# Side-chain changes in a minibinder against a Bacillaceae receiver domain protein

The target is the cyclic-phosphate processing Receiver domain-containing protein from Bacillaceae.

Target sequence: MKLFVDDTRPVPYGFLLANSADEAISLCEQHHFDLISLDFNLGFRKKTGLDFIKEFINRGLYVAHINIHSDDQIDVRYIIEEINLAIIEGKLNKEMMITRISY

Starting binder sequence: MTLEELRSELWDLIKEGFRLGNEAARSGDREDIRLKDRFLEFSFDAAEFLTKVEEKGEPTEEEKARLERYARKARSYIRRIRRVLRRQRAAA

Here is the predicted structure of the unmutated complex.
């Protein structure tokens, strides 16, 4: 299963859609995903893809592959830095894939 | 090589390089972290190209050659990261 976390883009073929960080967390607790594709900006005054990643890590959730489809390089860097820190601290699998594929 | 073989090899190299790079970066040394980050940026380009080739189906000979170049560059990064890890172990 593949999860697409985005508030504006159309969901790509073969993905489930989450329009918010909280919806994405809820779906990750209900399903096993092989891939989660994240946007940073999930709406005005809403939790971000970074907030999702922090909560994902705090709950001890697991995925083999995270993709970051956000366009803003600063936003992407924030997500990558959080993931890298979690891998170094042993909170995420050090073999987890990180990609930037446009779906 | 077939597309499937190139895909499998390239993904395996990306995963190995990421694992070793994260291990090397645990030192906290600025140059070790920088090497890991360079590999990561390289891997973004390689993964996107592979995905585009897979979406269109059978690759051209030019596309196969480019995938092979990505694999060679991934191996070069892994050798550099392994040298860093050996230096860290020798210093321990």
């Amino acid at each position: 299963m593949k999860l697409f976390v985005d508030d504006t883009r159309p969901v790509p073929y073969g993905f489930l859609l989450a329009n918010s960080a909280d919806e994405a967390i809820s779906l990750c607790e209900q399903h096993h995903f092989d891939l989660i594709s994240l946007d940073f900006n999930l709406g005005f005054r809403k939790k971000t893809g970074l907030d999702f990643i922090k909560e994902f890590i705090n709950r001890g959730l697991y995925v083999a592959h995270i993709n970051i489809h956000s366009d803003d390089q600063i936003d992407v860097r924030y997500i990558i830095e959080e993931i890298n820190l979690a891998i170094i601290e042993g909170k995420l699998n050090k073999e987890m894939m990180i990609t930037r594929i446009s779906y | 090589m077939t597309l499937e073989e190139l895909r499998s090899e390239l993904w395996d190299l990306i995963k190995e390089g990421f694992r070793l790079g994260n291990e090397a970066a645990r030192s906290g040394d600025r140059e070790d972290i920088r090497l890991k980050d360079r590999f990561l940026e390289f891997s973004f380009d390689a993964a996107e190209f592979l995905t585009k080739v897979e979406e269109k189906g059978e690759p051209t000979e030019e596309e196969k050659a480019r995938l092979e170049r990505y694999a060679r560059k991934a191996r070069s990064y892994i050798r550099r990261i392994r040298r860093v890890l050996r230096r860290q172990r020798a210093a321990a």

All structures and binding changes here come from a computational model, and none is measured.

1. The first variant changes phenylalanine 18 to tryptophan and asparagine 22 to phenylalanine in the binder's first helix, where Phe18 rests on target Ile98 and Asn22 on target Ile87. The pair is predicted to weaken binding, so the starting design remains the baseline. No reliable binding pose emerges. Two larger side chains a turn apart may crowd the interface, but neither can be blamed individually.

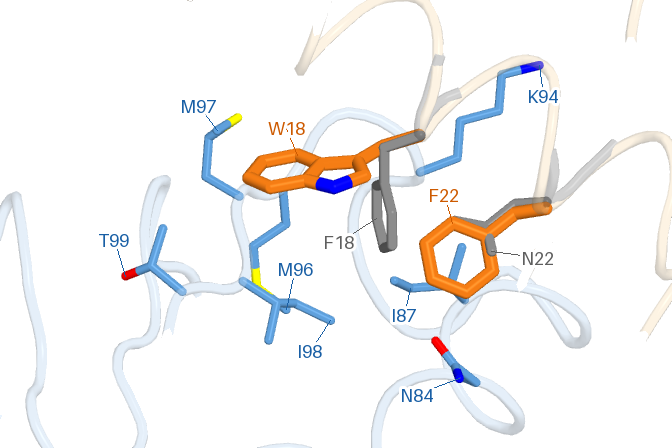
Phenylalanine 18 to tryptophan and asparagine 22 to phenylalanine, overlaid on the earlier pose, with old side chains gray, new ones orange and target residues, including Ile87 and Ile98, blue. Dashes in these pictures mark polar contacts in a single prediction; the text goes by what most predictions agree on, which may be fewer bonds.

2. Also in the first helix, arginine 19 changes to tryptophan. The arginine lies against Lys94 and Glu95 in a target loop. This is predicted to strengthen binding, and Trp19 joins the baseline. Its ring sits against target Lys94, so the benefit may come from covering the lysine's hydrocarbon stem, removing a positive charge beside it, or both.

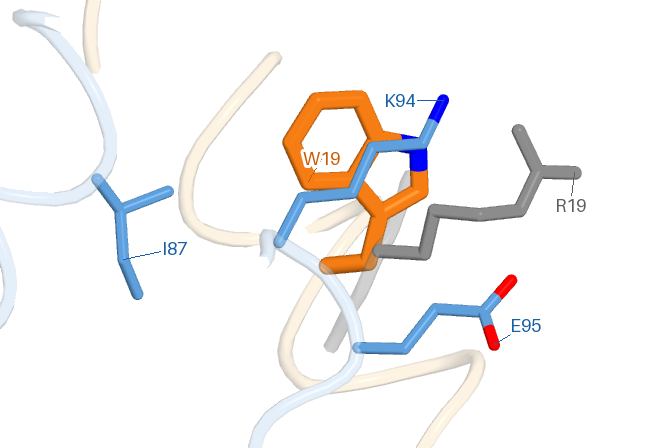
Arginine 19 to tryptophan, with target Ile87, Lys94 and Glu95.

3. This variant combines phenylalanine 18 to serine with glutamate 48 to tryptophan. Phe18 contacts target Ile98, while Glu48, in the binder's second helix, hydrogen-bonds to the backbone of target Ser102. Binding is predicted to weaken greatly, and both changes are dropped. The model cannot place this variant with confidence. Lost packing, a lost hydrogen bond or the new ring's bulk could each contribute.

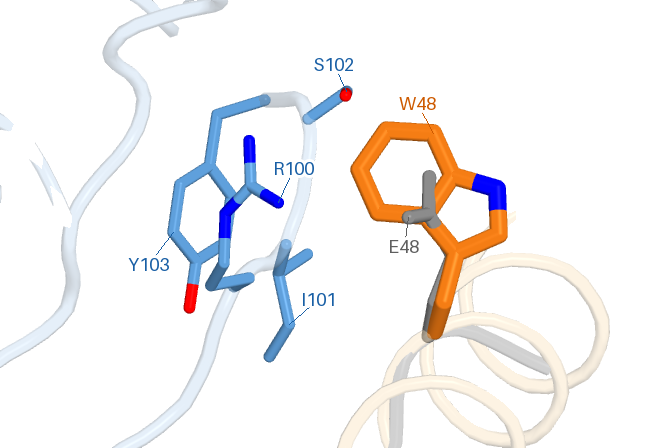
Glutamate 48 to tryptophan, overlaid on the earlier pose, with target Arg100 through Tyr103.

4. Next come tryptophan 11 to asparagine and glutamate 55 to tyrosine. Trp11, in the first helix, covers Met97 and Thr99 on a target strand, whereas Glu55, in the second, has no consistent target partner. Together they are predicted to weaken binding sharply, leaving the baseline unchanged. There is no dependable pose to inspect. Losing the aromatic cover is a plausible cause, though the two effects cannot be separated.

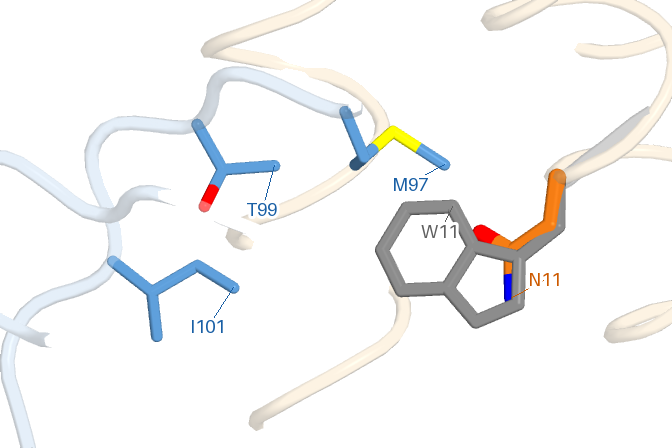
Tryptophan 11 to asparagine, overlaid on the earlier pose, with target Met97, Thr99 and Ile101.

5. Changing phenylalanine 18 to valine replaces the binder's ring on target Ile98 with a short, branched side chain. Predicted binding weakens greatly, so the change is not kept. The pose is uncertain, but hydrophobicity alone seems insufficient here. Valine may fall short of the strand, and its branching near the backbone suits helices poorly.

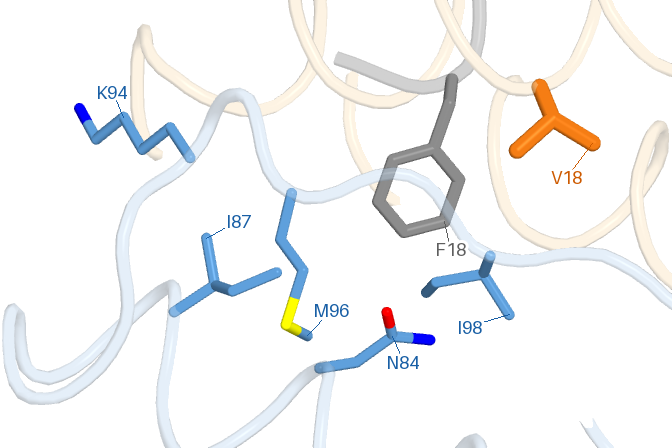
Phenylalanine 18 to valine, with target Ile87, Met96 and Ile98.

6. Glutamate 48 to serine shortens the binder side chain that hydrogen-bonds to the backbone of target Ser102. This is predicted to weaken binding, and Glu48 stays. The serine only grazes target Arg100, and binder Lys52 also loses its hydrogen bond to the Ser102 backbone. Glutamate's reach probably helps secure this end of the interface.

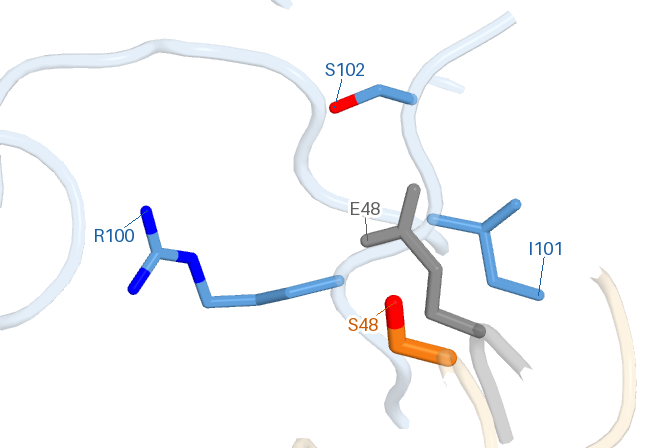
Glutamate 48 to serine, with target Arg100, Ile101 and Ser102.

7. In the second helix, phenylalanine 44 changes to tryptophan. Phe44 sits among target Ile80, Ile98, Thr99 and Arg100, spanning a helix and the strand. A large weakening of binding is predicted, so the baseline holds. No convincing pose results, and the likely explanation is that the larger double ring fits this space badly.

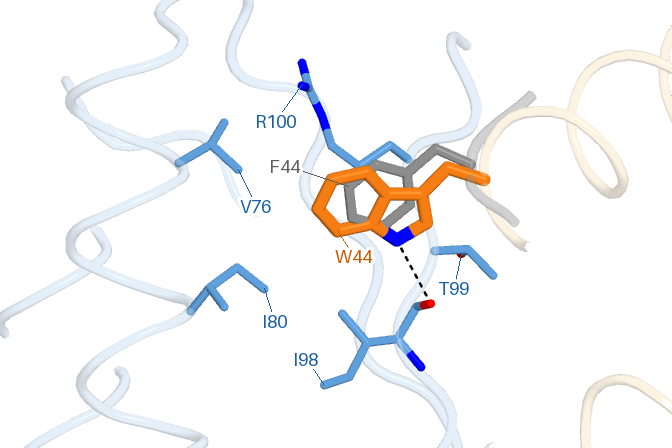
Phenylalanine 44 to tryptophan, with target Ile80, Ile98, Thr99 and Arg100.

8. Farther along that helix, threonine 51 to isoleucine alters a residue resting on target Ile101. The change is predicted to weaken binding substantially and is set aside. Pairing two isoleucines sounds chemically reasonable, but the model finds no trustworthy arrangement. There may be too little room for the extra bulk.

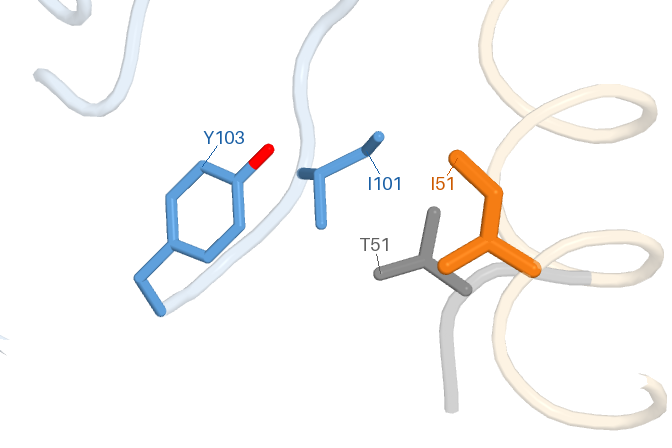
Threonine 51 to isoleucine, with target Ile101 and Tyr103.

9. Tryptophan 11 to phenylalanine shrinks the binder's ring over target Met97 and Thr99. Predicted binding is essentially unchanged, and the baseline keeps Trp11. Phe11 still meets Met97 but no longer Thr99, which suggests that covering the methionine is this position's main job.

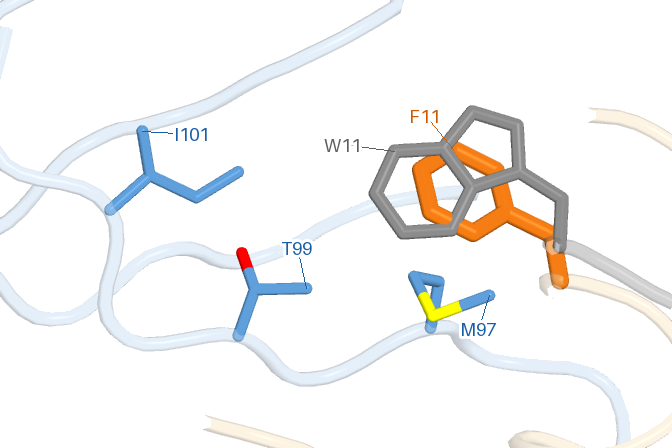
Tryptophan 11 to phenylalanine, with target Met97, Thr99 and Ile101.

10. Alanine 47 to tryptophan enlarges a second-helix residue whose methyl group touches target Thr99. This is predicted to weaken binding severely, so Ala47 remains. The variant has no reliable pose. Where even alanine reaches the target, a tryptophan probably holds the two surfaces apart.

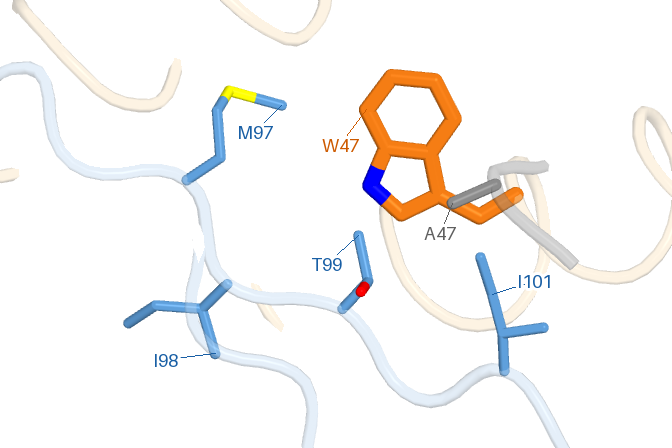
Alanine 47 to tryptophan, with target Met97, Ile98, Thr99 and Ile101.

11. Glutamate 48 to valine puts a nonpolar group where the binder hydrogen-bonds to the backbone of target Ser102. The model predicts much weaker binding, and the change is discarded. New contacts cannot be assigned with confidence. Valine's side chain cannot hydrogen-bond at all, which may partly explain why it fares worse than serine.

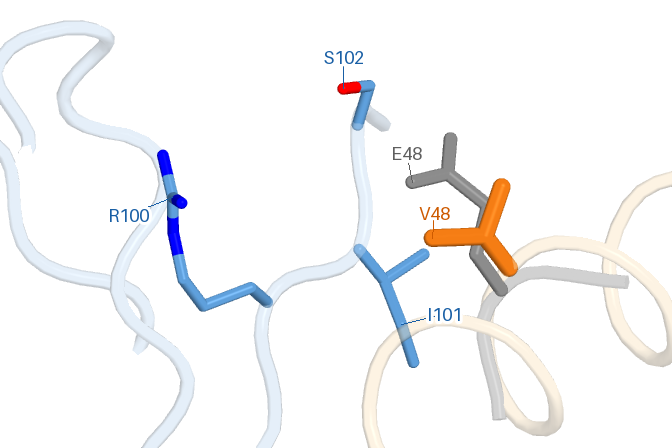
Glutamate 48 to valine, overlaid on the earlier pose, with target Arg100, Ile101 and Ser102.

12. Phenylalanine 44 to glutamate puts an acid in place of the binder's ring among target Ile80, Ile98, Thr99 and Arg100. Binding is predicted to weaken greatly, and Phe44 stays. The pose is unresolved, but any attraction to Arg100 seems unable to repay the loss of a well-fitted ring and the cost of a charge beside two isoleucines.

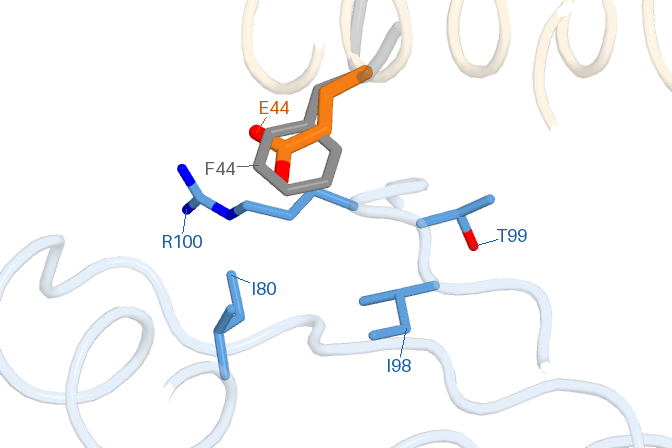
Phenylalanine 44 to glutamate, overlaid on the earlier pose, with target Ile80, Ile98, Thr99 and Arg100.

13. Phenylalanine 18 to glutamine exchanges the binder's ring on target Ile98 for a flexible amide. This is predicted to strengthen binding, and Gln18 enters the baseline alongside Trp19. The glutamine hydrogen-bonds to the Ile98 backbone. Elsewhere, binder Trp11 loses contact with target Thr99, binder Lys15 leaves target Met97, and binder Asn22 loses a hydrogen bond to target Asn84. Satisfying a backbone group on the strand, which the phenylalanine and valine side chains cannot do, appears to outweigh those losses.

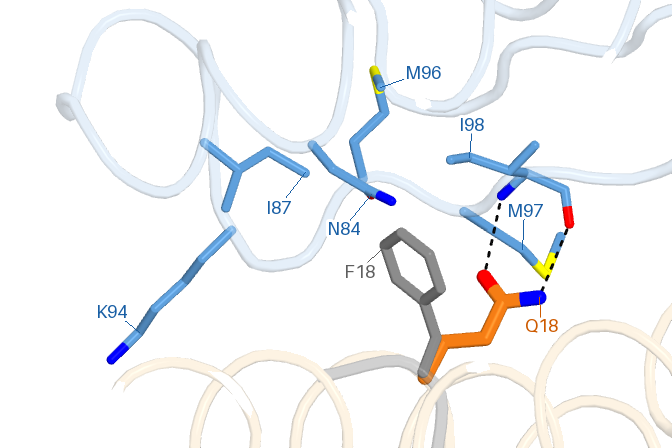
Phenylalanine 18 to glutamine, with target Asn84, Ile87, Met97 and Ile98.

14. Leucine 40 to glutamate changes a second-helix residue that only brushes target Ile80. Weaker binding is predicted, so Leu40 is retained. Glu40 makes glancing contact with target Ile80 and Asn84, and binder Asn22 regains its hydrogen bond to Asn84. The penalty may come from partly shielding a charge from water without giving it a partner.

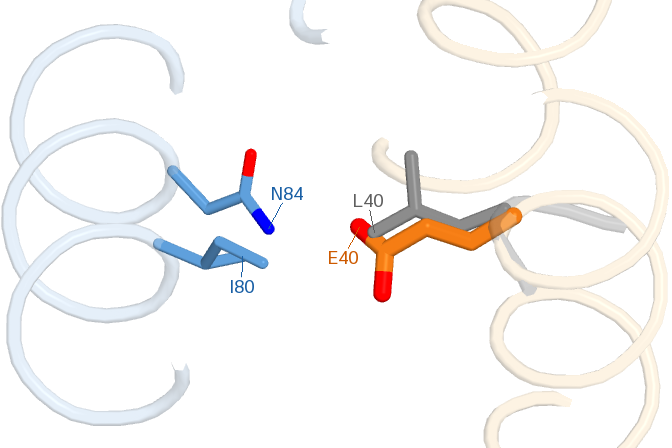
Leucine 40 to glutamate, with target Ile80 and Asn84.

15. Tryptophan 11 to tyrosine swaps the binder's ring on target Met97 for a phenol. Binding is predicted to stay about the same, and the baseline does not move. Tyr11 keeps the Met97 contact, and binder Lys15 settles against that methionine again. As with phenylalanine, a smaller aromatic ring seems sufficient.

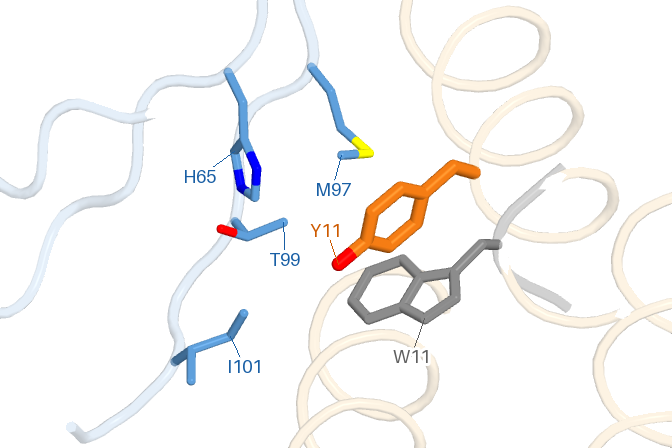
Tryptophan 11 to tyrosine, with target His65, Met97, Thr99 and Ile101.

16. Threonine 51 to isoleucine comes up again, now on the baseline carrying Gln18, where Thr51 still touches target Ile101. It is predicted to weaken binding and is not carried forward. This time the isoleucine is modelled against Ile101, just as the threonine is. The contacts do not explain the loss, although a tight fit remains plausible.

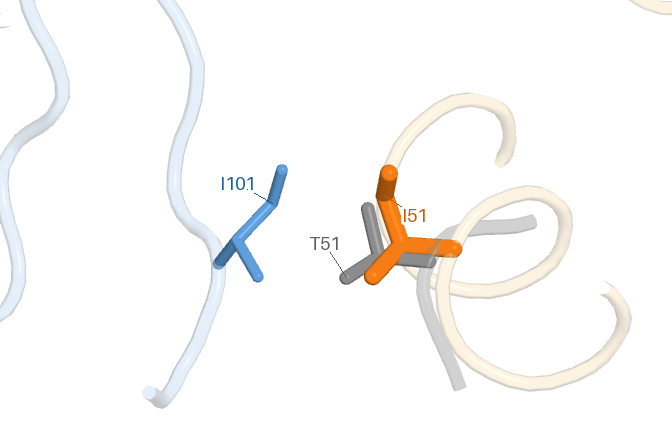
Threonine 51 to isoleucine, with target Ile101.

17. Aspartate 37 to arginine reverses the charge of a second-helix residue with no lasting target contact. The change is predicted to strengthen binding and becomes part of the baseline. Arg37 lies near target Arg77, a pairing that should repel, so its own contacts do not account for the gain. The benefit may be indirect, since neighbouring binder Lys36 picks up a hydrogen bond to target Asn84.

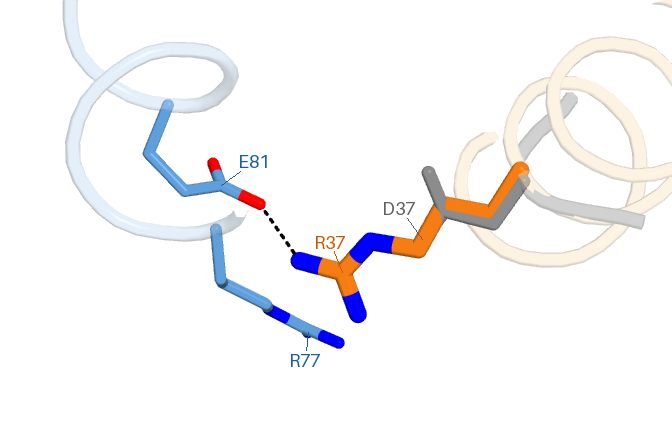
Aspartate 37 to arginine, with target Arg77 and Glu81.

18. This variant pairs tryptophan 19 to arginine with threonine 51 to alanine. In the baseline, Trp19 lies against target Lys94 and Glu95, and Thr51 against target Ile101. The pair is predicted to strengthen binding, and both changes are kept. Arg19 touches Glu95 while sitting near the like-charged Lys94, and Ala51 still reaches Ile101. Binder Asn22 now rests on Lys94 and hydrogen-bonds to its backbone, and binder Leu40 meets target Ile98. Meanwhile, binder Ile14 leaves target Met97, and binder Arg37 is no longer close to target Arg77. Small, helix-friendly alanine may let the binder seat better, but neither change is tested alone on this baseline, so the credit belongs to the pair.

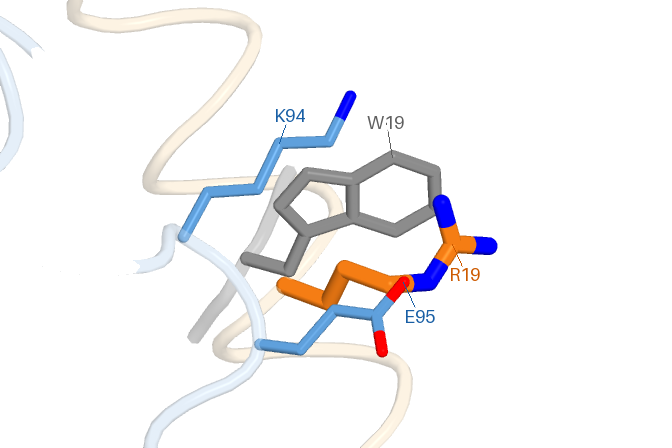
Tryptophan 19 to arginine, with target Lys94 and Glu95.

Variant 18 is the best design overall, with a confidently modelled interface and much stronger predicted binding than the start. Its net changes are phenylalanine 18 to glutamine, aspartate 37 to arginine and threonine 51 to alanine.

Final binder sequence: MTLEELRSELWDLIKEGQRLGNEAARSGDREDIRLKRRFLEFSFDAAEFLAKVEEKGEPTEEEKARLERYARKARSYIRRIRRVLRRQRAAA

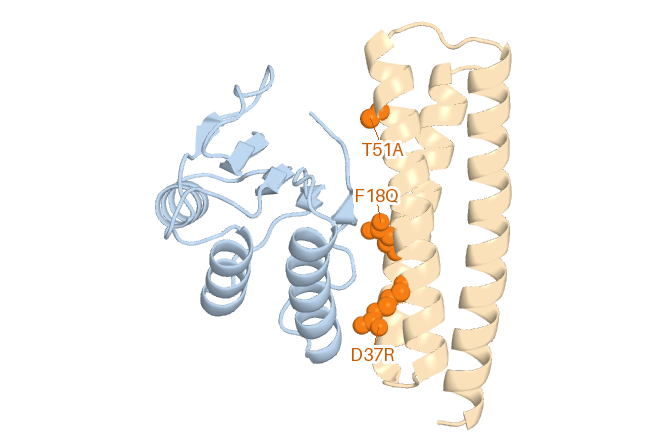
The whole final complex, with the target pale blue, the binder pale orange and side chains that differ from the start as orange spheres.

The predictions favor a binder that lays two helices along target Met97 through Ser102. On the first helix, they favor an aromatic ring at position 11 over target Met97, with tryptophan, phenylalanine and tyrosine about equal, and glutamine at 18 to hydrogen-bond with the backbone of target Ile98. Nearby, binder Asn22, Glu23 and Arg26 engage target Ile87 and Lys94, with Glu23 forming a salt bridge to the lysine, though none is tested alone. Position 19 is less settled, since tryptophan and arginine each appear in an improved variant.

On the second helix, the predictions favor leucine at 40, phenylalanine at 44 against target Ile80 and Ile98, small residues at 47 and 51, and glutamate at 48 to reach target Ser102. They also prefer arginine to aspartate at 37, beside the hydrogen bond from binder Lys36 to target Asn84. They argue against extra bulk at 44, 47 or 51, an acid at 40 or 44, and short side chains at 18 or 48.